The target is a heavy metal-binding domain-containing protein from Hyphomicrobiales, and the binder is a nanobody, a single antibody domain that makes contact mainly through three loops, CDR1, CDR2 and CDR3. Every structure and every outcome described here comes from computation, not from measurement, and whether any of these designs binds in reality is unknown. Substitutions are tried in turn, each on the best design so far, called the running best. Residues are counted sequentially along each chain, so the nanobody positions do not follow an antibody numbering scheme.

Target sequence: MLVSSNHEIQGSRVVREIGRISAATGWGGVASASSEELRAQALRRLIAKAQDYEADAIVDVDYSVDGIKSCDLSACDLKRVIVSGVAVRLARG

Starting nanobody: EVQLVESGGGLVQAGESLRLSCAASGSTDGINSMGWYRQPPGKQREGVAAIESEGTPAYAESVKGRFAISKANAKNTVYLQMNSLRPEDTAVYYCKVILFTREYWGQGTQVTVSS

Predicted complex (target, then binder):
């Protein structure tokens, strides 16, 4: 599965846009996982969705973070990482 | 695009309850989070409660045990049940929805709690 933050994949031609998809982590405290770990988890879930649609690649990949303080301490801050992108099919070679 | 319609605010006395609702319409496939934020007079907007797409809630410490967030998936509607209201809960309450990676905000509803 090819993944890009850009609208296109270098060296490949998009022949069909399947549609925009998204995935997210569950709520987690800042002590439970780093931002990089949460991004990776969200991306794995996005890739799994793209595979279910038989996509060849995901383009326009973008991330956001949703958060809320469950107490006054920073260790109690809860966050989710959300990722979205456009599932596409590429020319078959 | 998502359109948000908020309702349920008003004037109540301390100790009473209110229920806020926020209905999302339009392109609602891809909603990842729905929640409530509030802006007390002269203060910055603060998070109150949020619920993720699979139903797990999160709450600010100041409202735990008093407020309950829930959603009706078939209606794309989020509710905030506010019990045991206090004068410090007085604020404009805003609905927030995250669609894919984008935030959408309601226009706000005033909640005023008098002693």
């Amino acid at each position: 599965m090819l993944v890009s933050s850009n609208h296109e994949i270098q060296g490949s031609r998009v022949v069909r846009e399947i549609g925009r998809i998204s995935a997210a982590t569950g709520w987690g405290g800042v002590a439970s996982a780093s931002s990089e770990e949460l991004r990776a988890q969200a991306l794995r879930r996005l890739i799994a969705k793209a595979q279910d649609y038989e996509a060849d690649a995901i383009v326009d990949v973008d991330y956001s973070v949703d958060g809320i303080k469950s107490c006054d301490l920073s260790a109690c801050d809860l966050k989710r990482v959300i990722v979205s992108g456009v599932a596409v099919r590429l020319a078959r070679g | 695009e998502v359109q948000l319609v908020e309702s349920g605010g008003g004037l109540v006395q301390a100790g009473e309850s209110l229920r806020l609702s926020c209905a999302a319409s339009g392109s609602t496939d891809g909603i990842n989070s729905m929640g409530w934020y509030r802006q007390p007079p002269g203060k910055q907007r603060e998070g109150v409660a949020a619920i993720e797409s699979e139903g797990t809630p999160a709450y600010a410490e100041s409202v735990k045990g008093r407020f309950a967030i829930s959603k009706a998936n078939a209606k794309n509607t989020v509710y905030l049940q506010m019990n045991s209201l206090r004068p410090e809960d007085t604020a404009v309450y805003y609905c927030k929805v995250i669609l894919f990676t984008r935030e959408y905000w309601g226009q706000g509803t005033q909640v005023t709690v008098s002693s």

In its modelled complex, the starting design lies across several strands of the target and reaches the nearby loop residue Trp27. From CDR1, Asn32 hydrogen-bonds to the target's Ser22, makes a backbone hydrogen bond to Arg80 and rests against Ile82, while Ser33 hydrogen-bonds to Asp66. The framework residue Tyr37 hydrogen-bonds to the backbone of Gly67. In CDR2, Ala50 and Ala58 both lie against Trp27, and Glu52 lies against Arg80. CDR3 supplies a salt bridge from Lys96 to Asp66, contacts from Ile98 to Asp66 and Ile82, and Thr101, which hydrogen-bonds to Asp62 amid a cluster of strand residues.

The first candidate combines A50V in CDR2 with F100W in CDR3. Ala50 touches the target's Trp27, and Phe100 lies against Arg20 and Ser84. The candidate comes out ahead in the prediction and becomes the running best. Val50 still meets Trp27, while Trp100 now covers Arg20, Ile21 and Ser22. Larger nonpolar surface at both positions probably helps, though the pair cannot be divided into separate contributions.

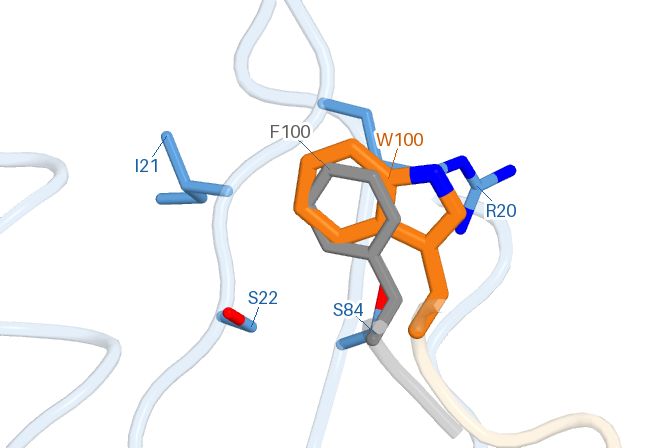
F100W, with the old side chain in gray, the new one in orange and the target's Arg20, Ile21, Ser22 and Ser84 in blue. Only one of the repeated predictions is pictured each time, with dashes for its possible hydrogen bonds; the text follows the consensus of the predictions, so the two can differ.

The next candidate carries T56Y in CDR2 and W100E in CDR3. Thr56 only grazes Trp27, whereas Trp100 covers Arg20, Ile21 and Ser22. Predicted affinity falls far below that of the running best, which is kept. The model no longer places the binder with confidence, so no new contacts can be read. Glutamate lacks tryptophan's broad aromatic surface, a plausible cause, but T56Y may share the blame.

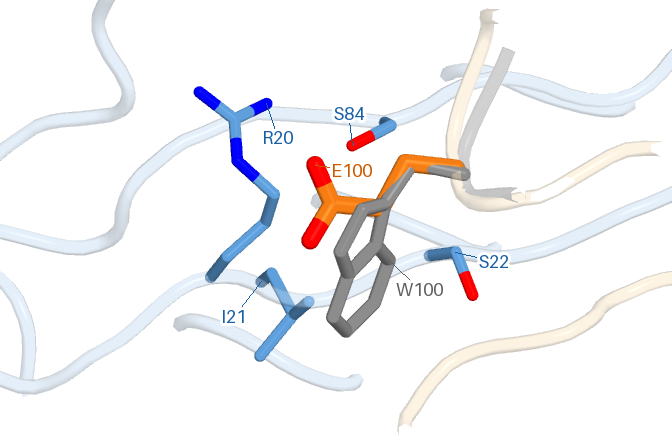
W100E, laid onto the earlier design's pose, beside the target's Arg20, Ile21, Ser22 and Ser84.

P57I and T101H are tried together. Pro57, in CDR2, has slight contact with Trp27. Thr101, in CDR3, hydrogen-bonds to Asp62 and sits among Asp62, Tyr63, Ser64, Ile82, Val83 and Ser84. This candidate is expected to be a much weaker binder, and neither substitution is carried forward. Its placement on the target is uncertain. Histidine is bulkier than threonine and may not suit so enclosed a position, although the effect of P57I is not separated.

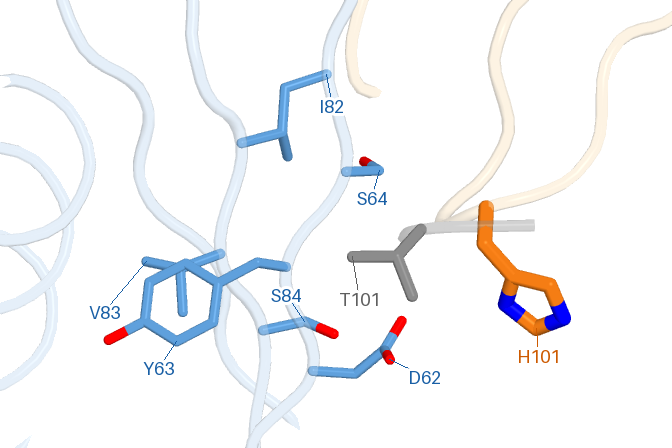
T101H beside the target's Asp62, Tyr63, Ser64, Ile82, Val83 and Ser84.

N32S changes CDR1 alone. Asn32 hydrogen-bonds to Ser22, adds a backbone hydrogen bond to Arg80 and rests against Ile82. With serine there, the modelled interaction gets far weaker, and the running best retains asparagine. No reliable arrangement emerges from which to read replacement contacts. Serine is polar too, but it is smaller and has no amide, so it probably cannot stand in for asparagine.

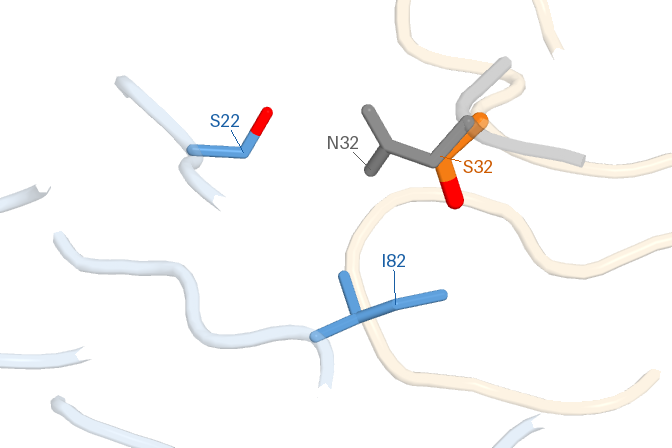
N32S beside the target's Ser22 and Ile82.

Two CDR2 substitutions come next, T56N and Y59M. Thr56 lightly meets Trp27, and Tyr59 lies at the margin of Ile68, Ser70 and Leu78. Predicted affinity stays about level, and the running best is left as it was. Asn56 keeps the light contact with Trp27, and Met59 keeps those with Ile68 and Ser70 but not Leu78. Both residues touch the target so slightly that their side chains probably matter little.

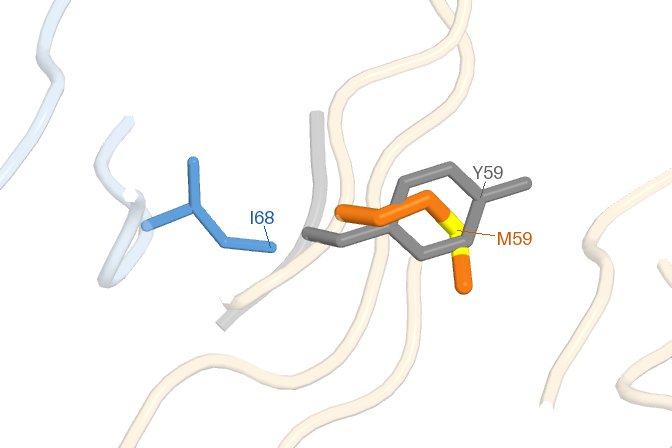
Y59M beside the target's Ile68.

N32W returns to the CDR1 asparagine, with its hydrogen bonds to Ser22 and Arg80 and its contact with Ile82. The candidate lands far behind in the prediction, so Asn32 stays. The modelled pose is again unreliable. Tryptophan is much larger than asparagine and lacks its amide, and either difference could be responsible.

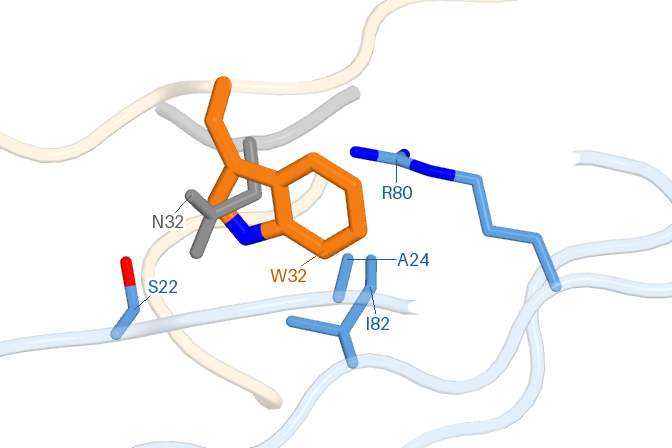
N32W, laid onto the earlier design's pose, beside the target's Ser22, Ala24, Arg80 and Ile82.

The following candidate joins P57L in CDR2 to E103N in CDR3. Both old residues are peripheral: Pro57 brushes Trp27, and Glu103 brushes Val65. Even so, the pair is expected to bind far more weakly, and it is set aside. The binder loses a dependable placement. Such slight contacts do not explain so large a fall, and the two substitutions cannot be told apart.

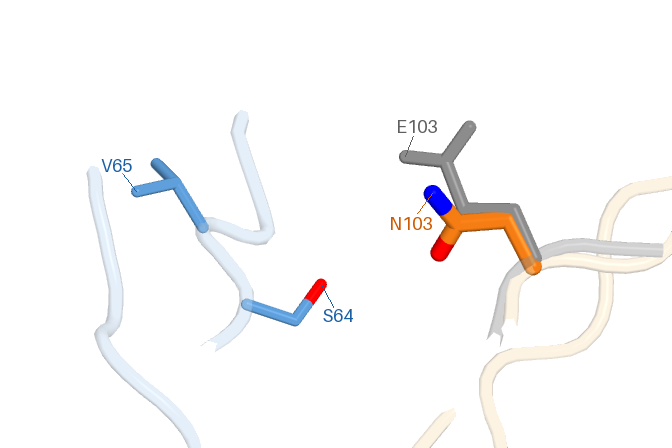
E103N, laid onto the earlier design's pose, beside the target's Ser64 and Val65.

A58I and R102K are then introduced together. Ala58, in CDR2, touches Trp27; Arg102, in CDR3, has no steady contact with the target. The modelled interaction gets stronger, and both substitutions enter the running best. Ile58 reaches Ile68 and Leu78 as well as Trp27, and the unchanged Glu52 gains a hydrogen bond to Trp27. The larger aliphatic side chain is the likelier source of the gain, because Lys102 keeps the positive charge and still makes no steady contact, but the pair leaves this unproven.

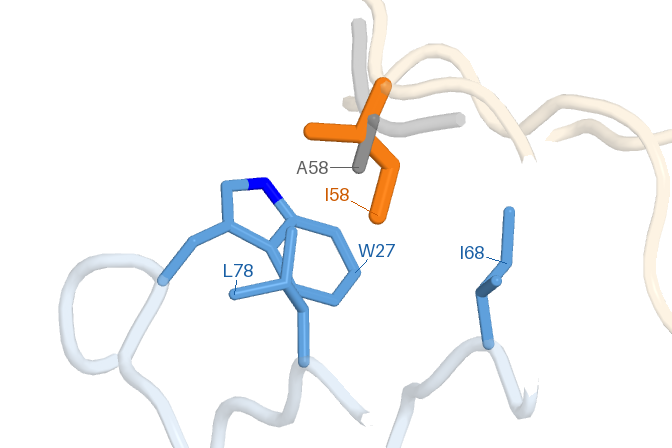
A58I beside the target's Trp27, Ile68 and Leu78.

I58L is paired with I98G in CDR3. Ile58 lies against Trp27, Ile68 and Leu78, and Ile98 against Asp66 and Ile82. Predicted affinity drops steeply, and the running best keeps both isoleucines. The complex is not modelled with confidence. Leucine resembles isoleucine in size and character, whereas glycine removes the side chain altogether, so I98G is the more suspect of the two.

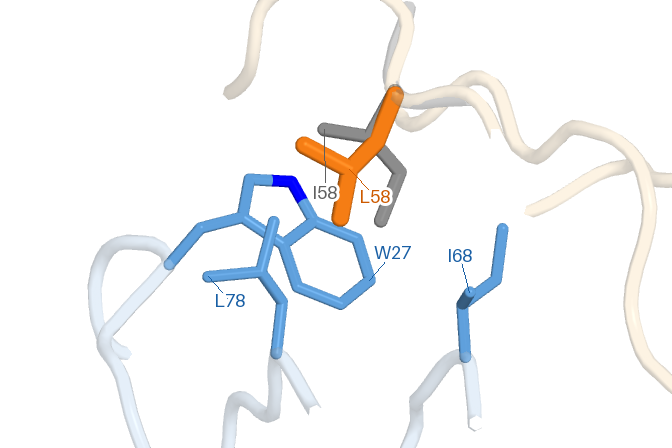
I58L, laid onto the earlier design's pose, beside the target's Trp27, Ile68 and Leu78.

E52D alters a single CDR2 residue. In the running best, Glu52 hydrogen-bonds to Trp27 and both touches and forms a salt bridge with Arg80. The aspartate version is expected to be a stronger binder and becomes the running best. Asp52 keeps the hydrogen bond to Trp27 and now lies against that residue, while its contacts with Arg80 disappear; Tyr37 also gains contact with Ile68. Aspartate is shorter but equally charged, which may favor Trp27 over Arg80.

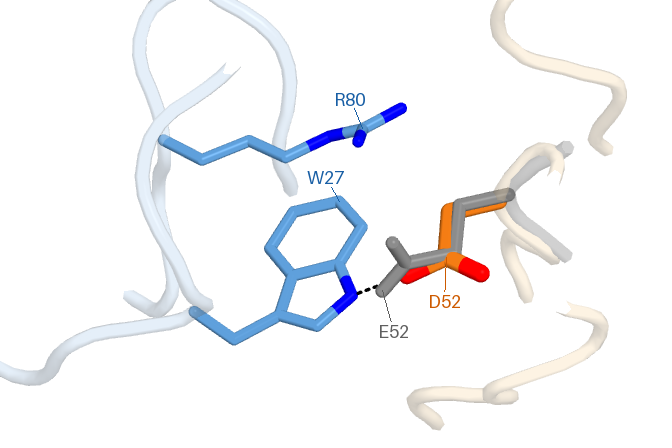
E52D beside the target's Trp27 and Arg80.

N32Y tests another aromatic residue in CDR1, replacing the asparagine that bonds to Ser22 and Arg80 and rests against Ile82. The candidate falls far behind in the prediction, and the running best does not change. Tyr32 touches Ala24 and Ile82 but makes neither of the old hydrogen bonds. Elsewhere, Asp52 exchanges its contacts with Trp27 for a salt bridge with Arg80, Lys96 pairs with Asp66, and Tyr37 leaves Ile68. Tyrosine's bulk probably disturbs the fit, and the new salt bridges do not make up for it.

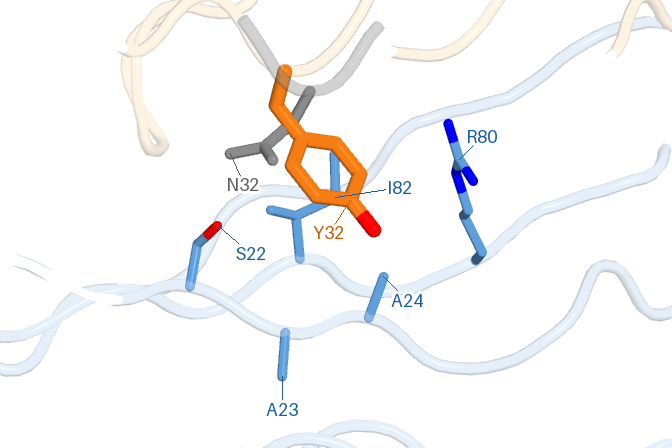
N32Y beside the target's Ser22, Ala23, Ala24, Arg80 and Ile82.

I58A and I98F are tried together. Ile58 covers Trp27, Gly67, Ile68 and Leu78, and Ile98 meets Asp66 and Ile82. The modelled interaction becomes much weaker, and neither substitution is adopted. Ala58 retains only Trp27. Phe98 adds Ser64 to the old contacts, yet Asn32 loses its backbone hydrogen bond to Arg80 and Asp52 loses Trp27. Alanine's smaller surface and phenylalanine's greater bulk may both contribute.

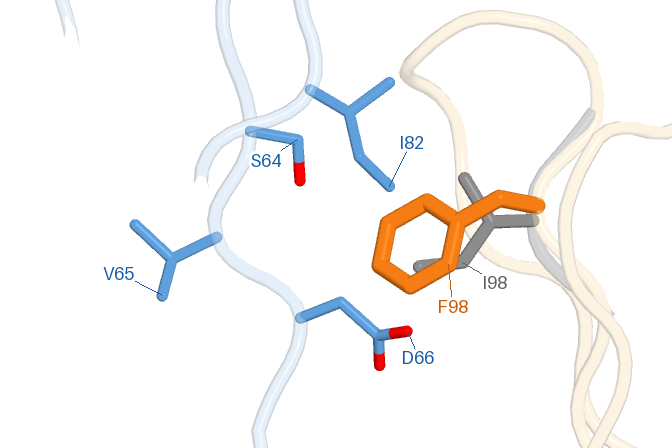
I98F beside the target's Ser64, Val65, Asp66 and Ile82.

V50W enlarges the CDR2 residue that lies against Trp27. On its own, it brings a large fall in predicted affinity, and valine is retained. Trp50 hydrogen-bonds to Asp66 and covers Gly67 and Ile68, but it no longer touches Trp27; Asp52 also loses its contact there, and Tyr37 loses Ile68. The side chain is probably too large for this position, since its new contacts come at the expense of its neighbors'.

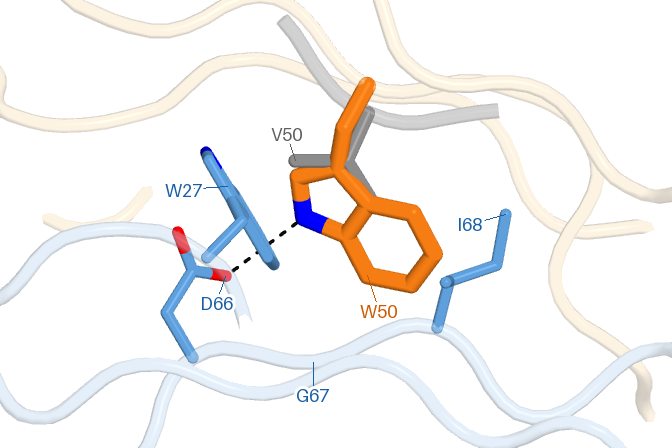
V50W beside the target's Trp27, Asp66, Gly67 and Ile68.

V50A and W100F restore the starting residues at both positions. Val50 touches Trp27, and Trp100 covers Arg20, Ile21 and Ser22. The candidate comes out plainly behind, though not by the widest of margins, and the running best keeps valine and tryptophan. Ala50 still meets Trp27, and Phe100 touches Ser84 as well as the three residues tryptophan covers. Several contacts appear elsewhere, including a salt bridge between Lys96 and Asp66, so the contacts do not explain the loss. Reduced nonpolar surface is one possibility.

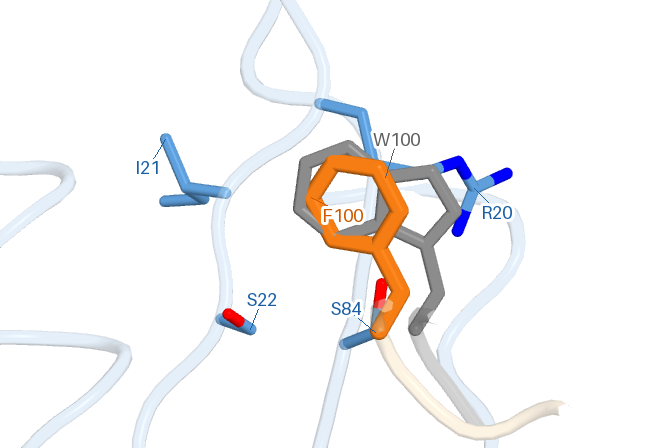
W100F beside the target's Arg20, Ile21, Ser22 and Ser84.

T56V and Y59K revisit the edge of CDR2. Thr56 now lies against Trp27, while Tyr59 has marginal contact with Ile68 and Ser70. The prediction barely separates this candidate from the running best, which is retained. Val56 keeps its place against Trp27 and adds a backbone hydrogen bond to it, and Lys59 keeps the same marginal contacts. Neither side chain appears to be under strict demands.

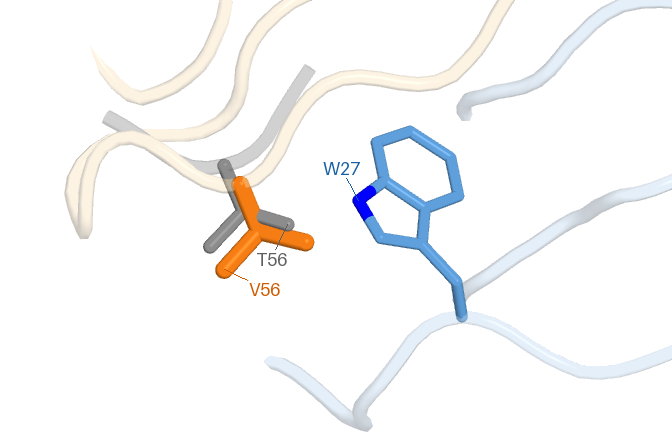
T56V beside the target's Trp27.

T56D changes the same threonine alone, again starting from its contact with Trp27. Predicted affinity is essentially unchanged, and the running best stands. Asp56 makes a backbone hydrogen bond to Trp27 in place of the side-chain contact, and Thr101 gains a backbone hydrogen bond to Ser64. Even a negative charge is tolerated, probably because this residue sits at the edge of the interface.

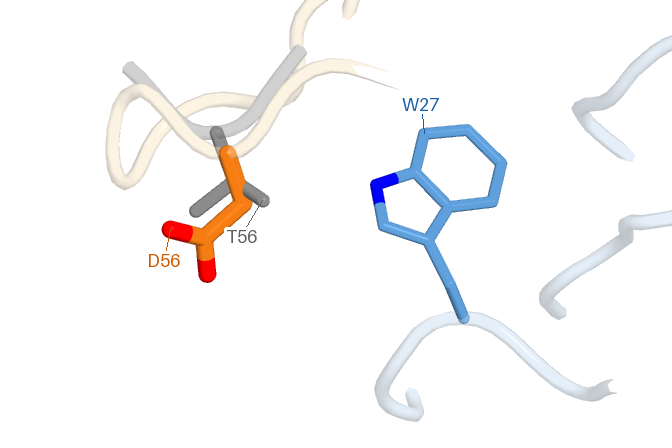
T56D beside the target's Trp27.

T101I and E103F both alter CDR3. Thr101 hydrogen-bonds to Asp62 and lies among Tyr63, Ser64, Ile82, Val83 and Ser84; Glu103 only skims Val65. The candidate is expected to be a far weaker binder, and the running best retains both residues. No trustworthy pose results. Isoleucine lacks the hydroxyl that lets threonine hydrogen-bond, a likely handicap beside Asp62, but E103F could also contribute.

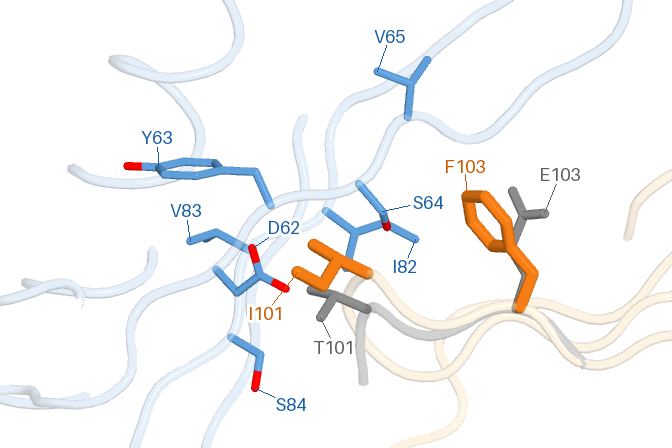
T101I and E103F, laid onto the earlier design's pose, beside the target's Asp62, Tyr63, Ser64, Val65, Ile82, Val83 and Ser84.

T101I reappears, now with I98S. Thr101 has the same contacts as before, and Ile98 lies against Asp66 and Ile82. Predicted affinity again falls a long way, leaving the running best in place. The modelled placement is too uncertain to interpret. The pair removes a hydroxyl at one position and aliphatic surface at the other, and either loss could be costly.

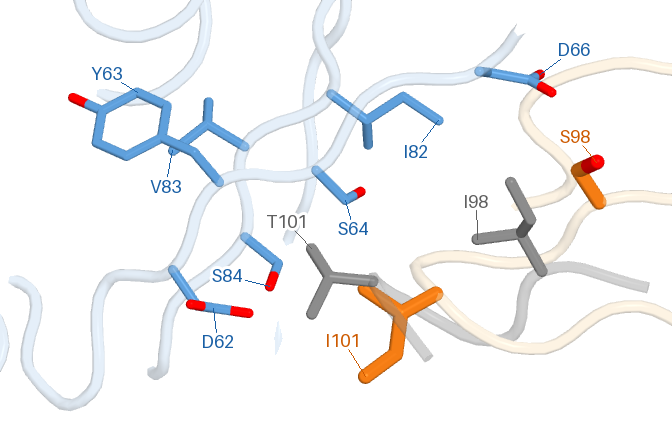
T101I and I98S beside the target's Asp62, Tyr63, Ser64, Asp66, Ile82, Val83 and Ser84.

Finally, Y59Q is combined with I98N. Tyr59 lightly touches Ile68 and Ser70, and Ile98 meets Asp66 and Ile82. This candidate, too, trails far behind in the prediction and is not adopted. Gln59 keeps only a light touch on Ile68. Asn98 hydrogen-bonds to Asp66 and still meets Ile82, and Asp52 forms a salt bridge with Arg80. These polar gains do not offset the change; the loss of isoleucine's nonpolar surface is a likely reason, with Y59Q not excluded.

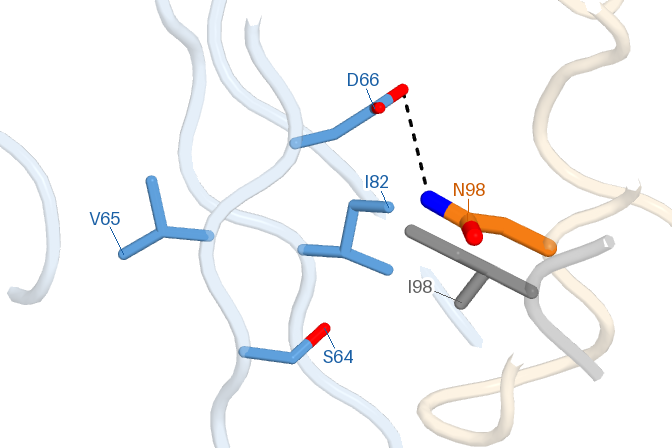
I98N beside the target's Ser64, Val65, Asp66 and Ile82.

The overall best is therefore the design that took up E52D. It differs from the starting nanobody by A50V, E52D, A58I, F100W and R102K, and it is predicted to be a far stronger binder. In its final model, Lys102 also forms a salt bridge with Asp62.

Final nanobody: EVQLVESGGGLVQAGESLRLSCAASGSTDGINSMGWYRQPPGKQREGVAVIDSEGTPIYAESVKGRFAISKANAKNTVYLQMNSLRPEDTAVYYCKVILWTKEYWGQGTQVTVSS

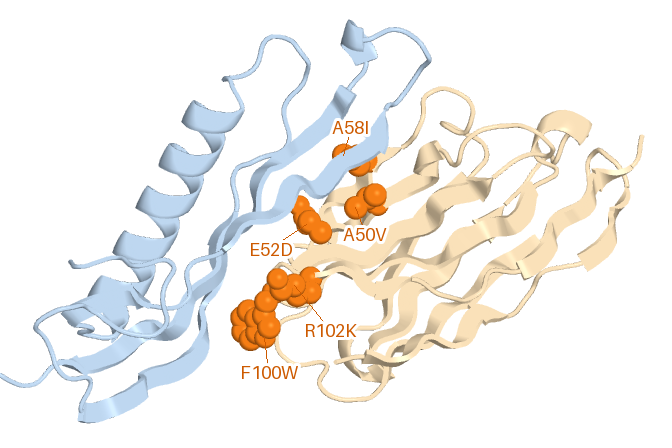
The whole final complex, with the target in pale blue, the binder in pale orange and the side chains that differ from the start as orange spheres.

Taken together, the predictions favor a binder that matches this target's strands closely and covers Trp27 beside them. The clearest requirement is asparagine at position 32, facing Ser22, Arg80 and Ile82: serine, tryptophan and tyrosine each fail there when tried alone. Position 52 favors a short acid, aspartate over glutamate, directed toward Trp27 rather than Arg80. Position 50 favors a modest aliphatic side chain; tryptophan is clearly too much, while valine's advantage over alanine is seen only alongside tryptophan at position 100. That position, over Arg20, Ile21 and Ser22, appears to want a broad aromatic residue, and glutamate is best avoided.

Isoleucine looks favorable at position 58, where it spans Trp27, Ile68 and Leu78, although every test there includes a second substitution. Isoleucine at 98 and threonine at 101 also seem worth keeping, since every candidate that changes either one falls far behind, but neither is ever changed alone. Positions 57 and 103 call for similar caution. Position 56 is more forgiving, accepting aspartate alone and asparagine or valine in pairs, and position 59 tolerates methionine or lysine in those same pairs. Above all, a new hydrogen bond or salt bridge is a poor reason to disturb a well-fitted residue: several candidates gain such contacts and still lose predicted affinity.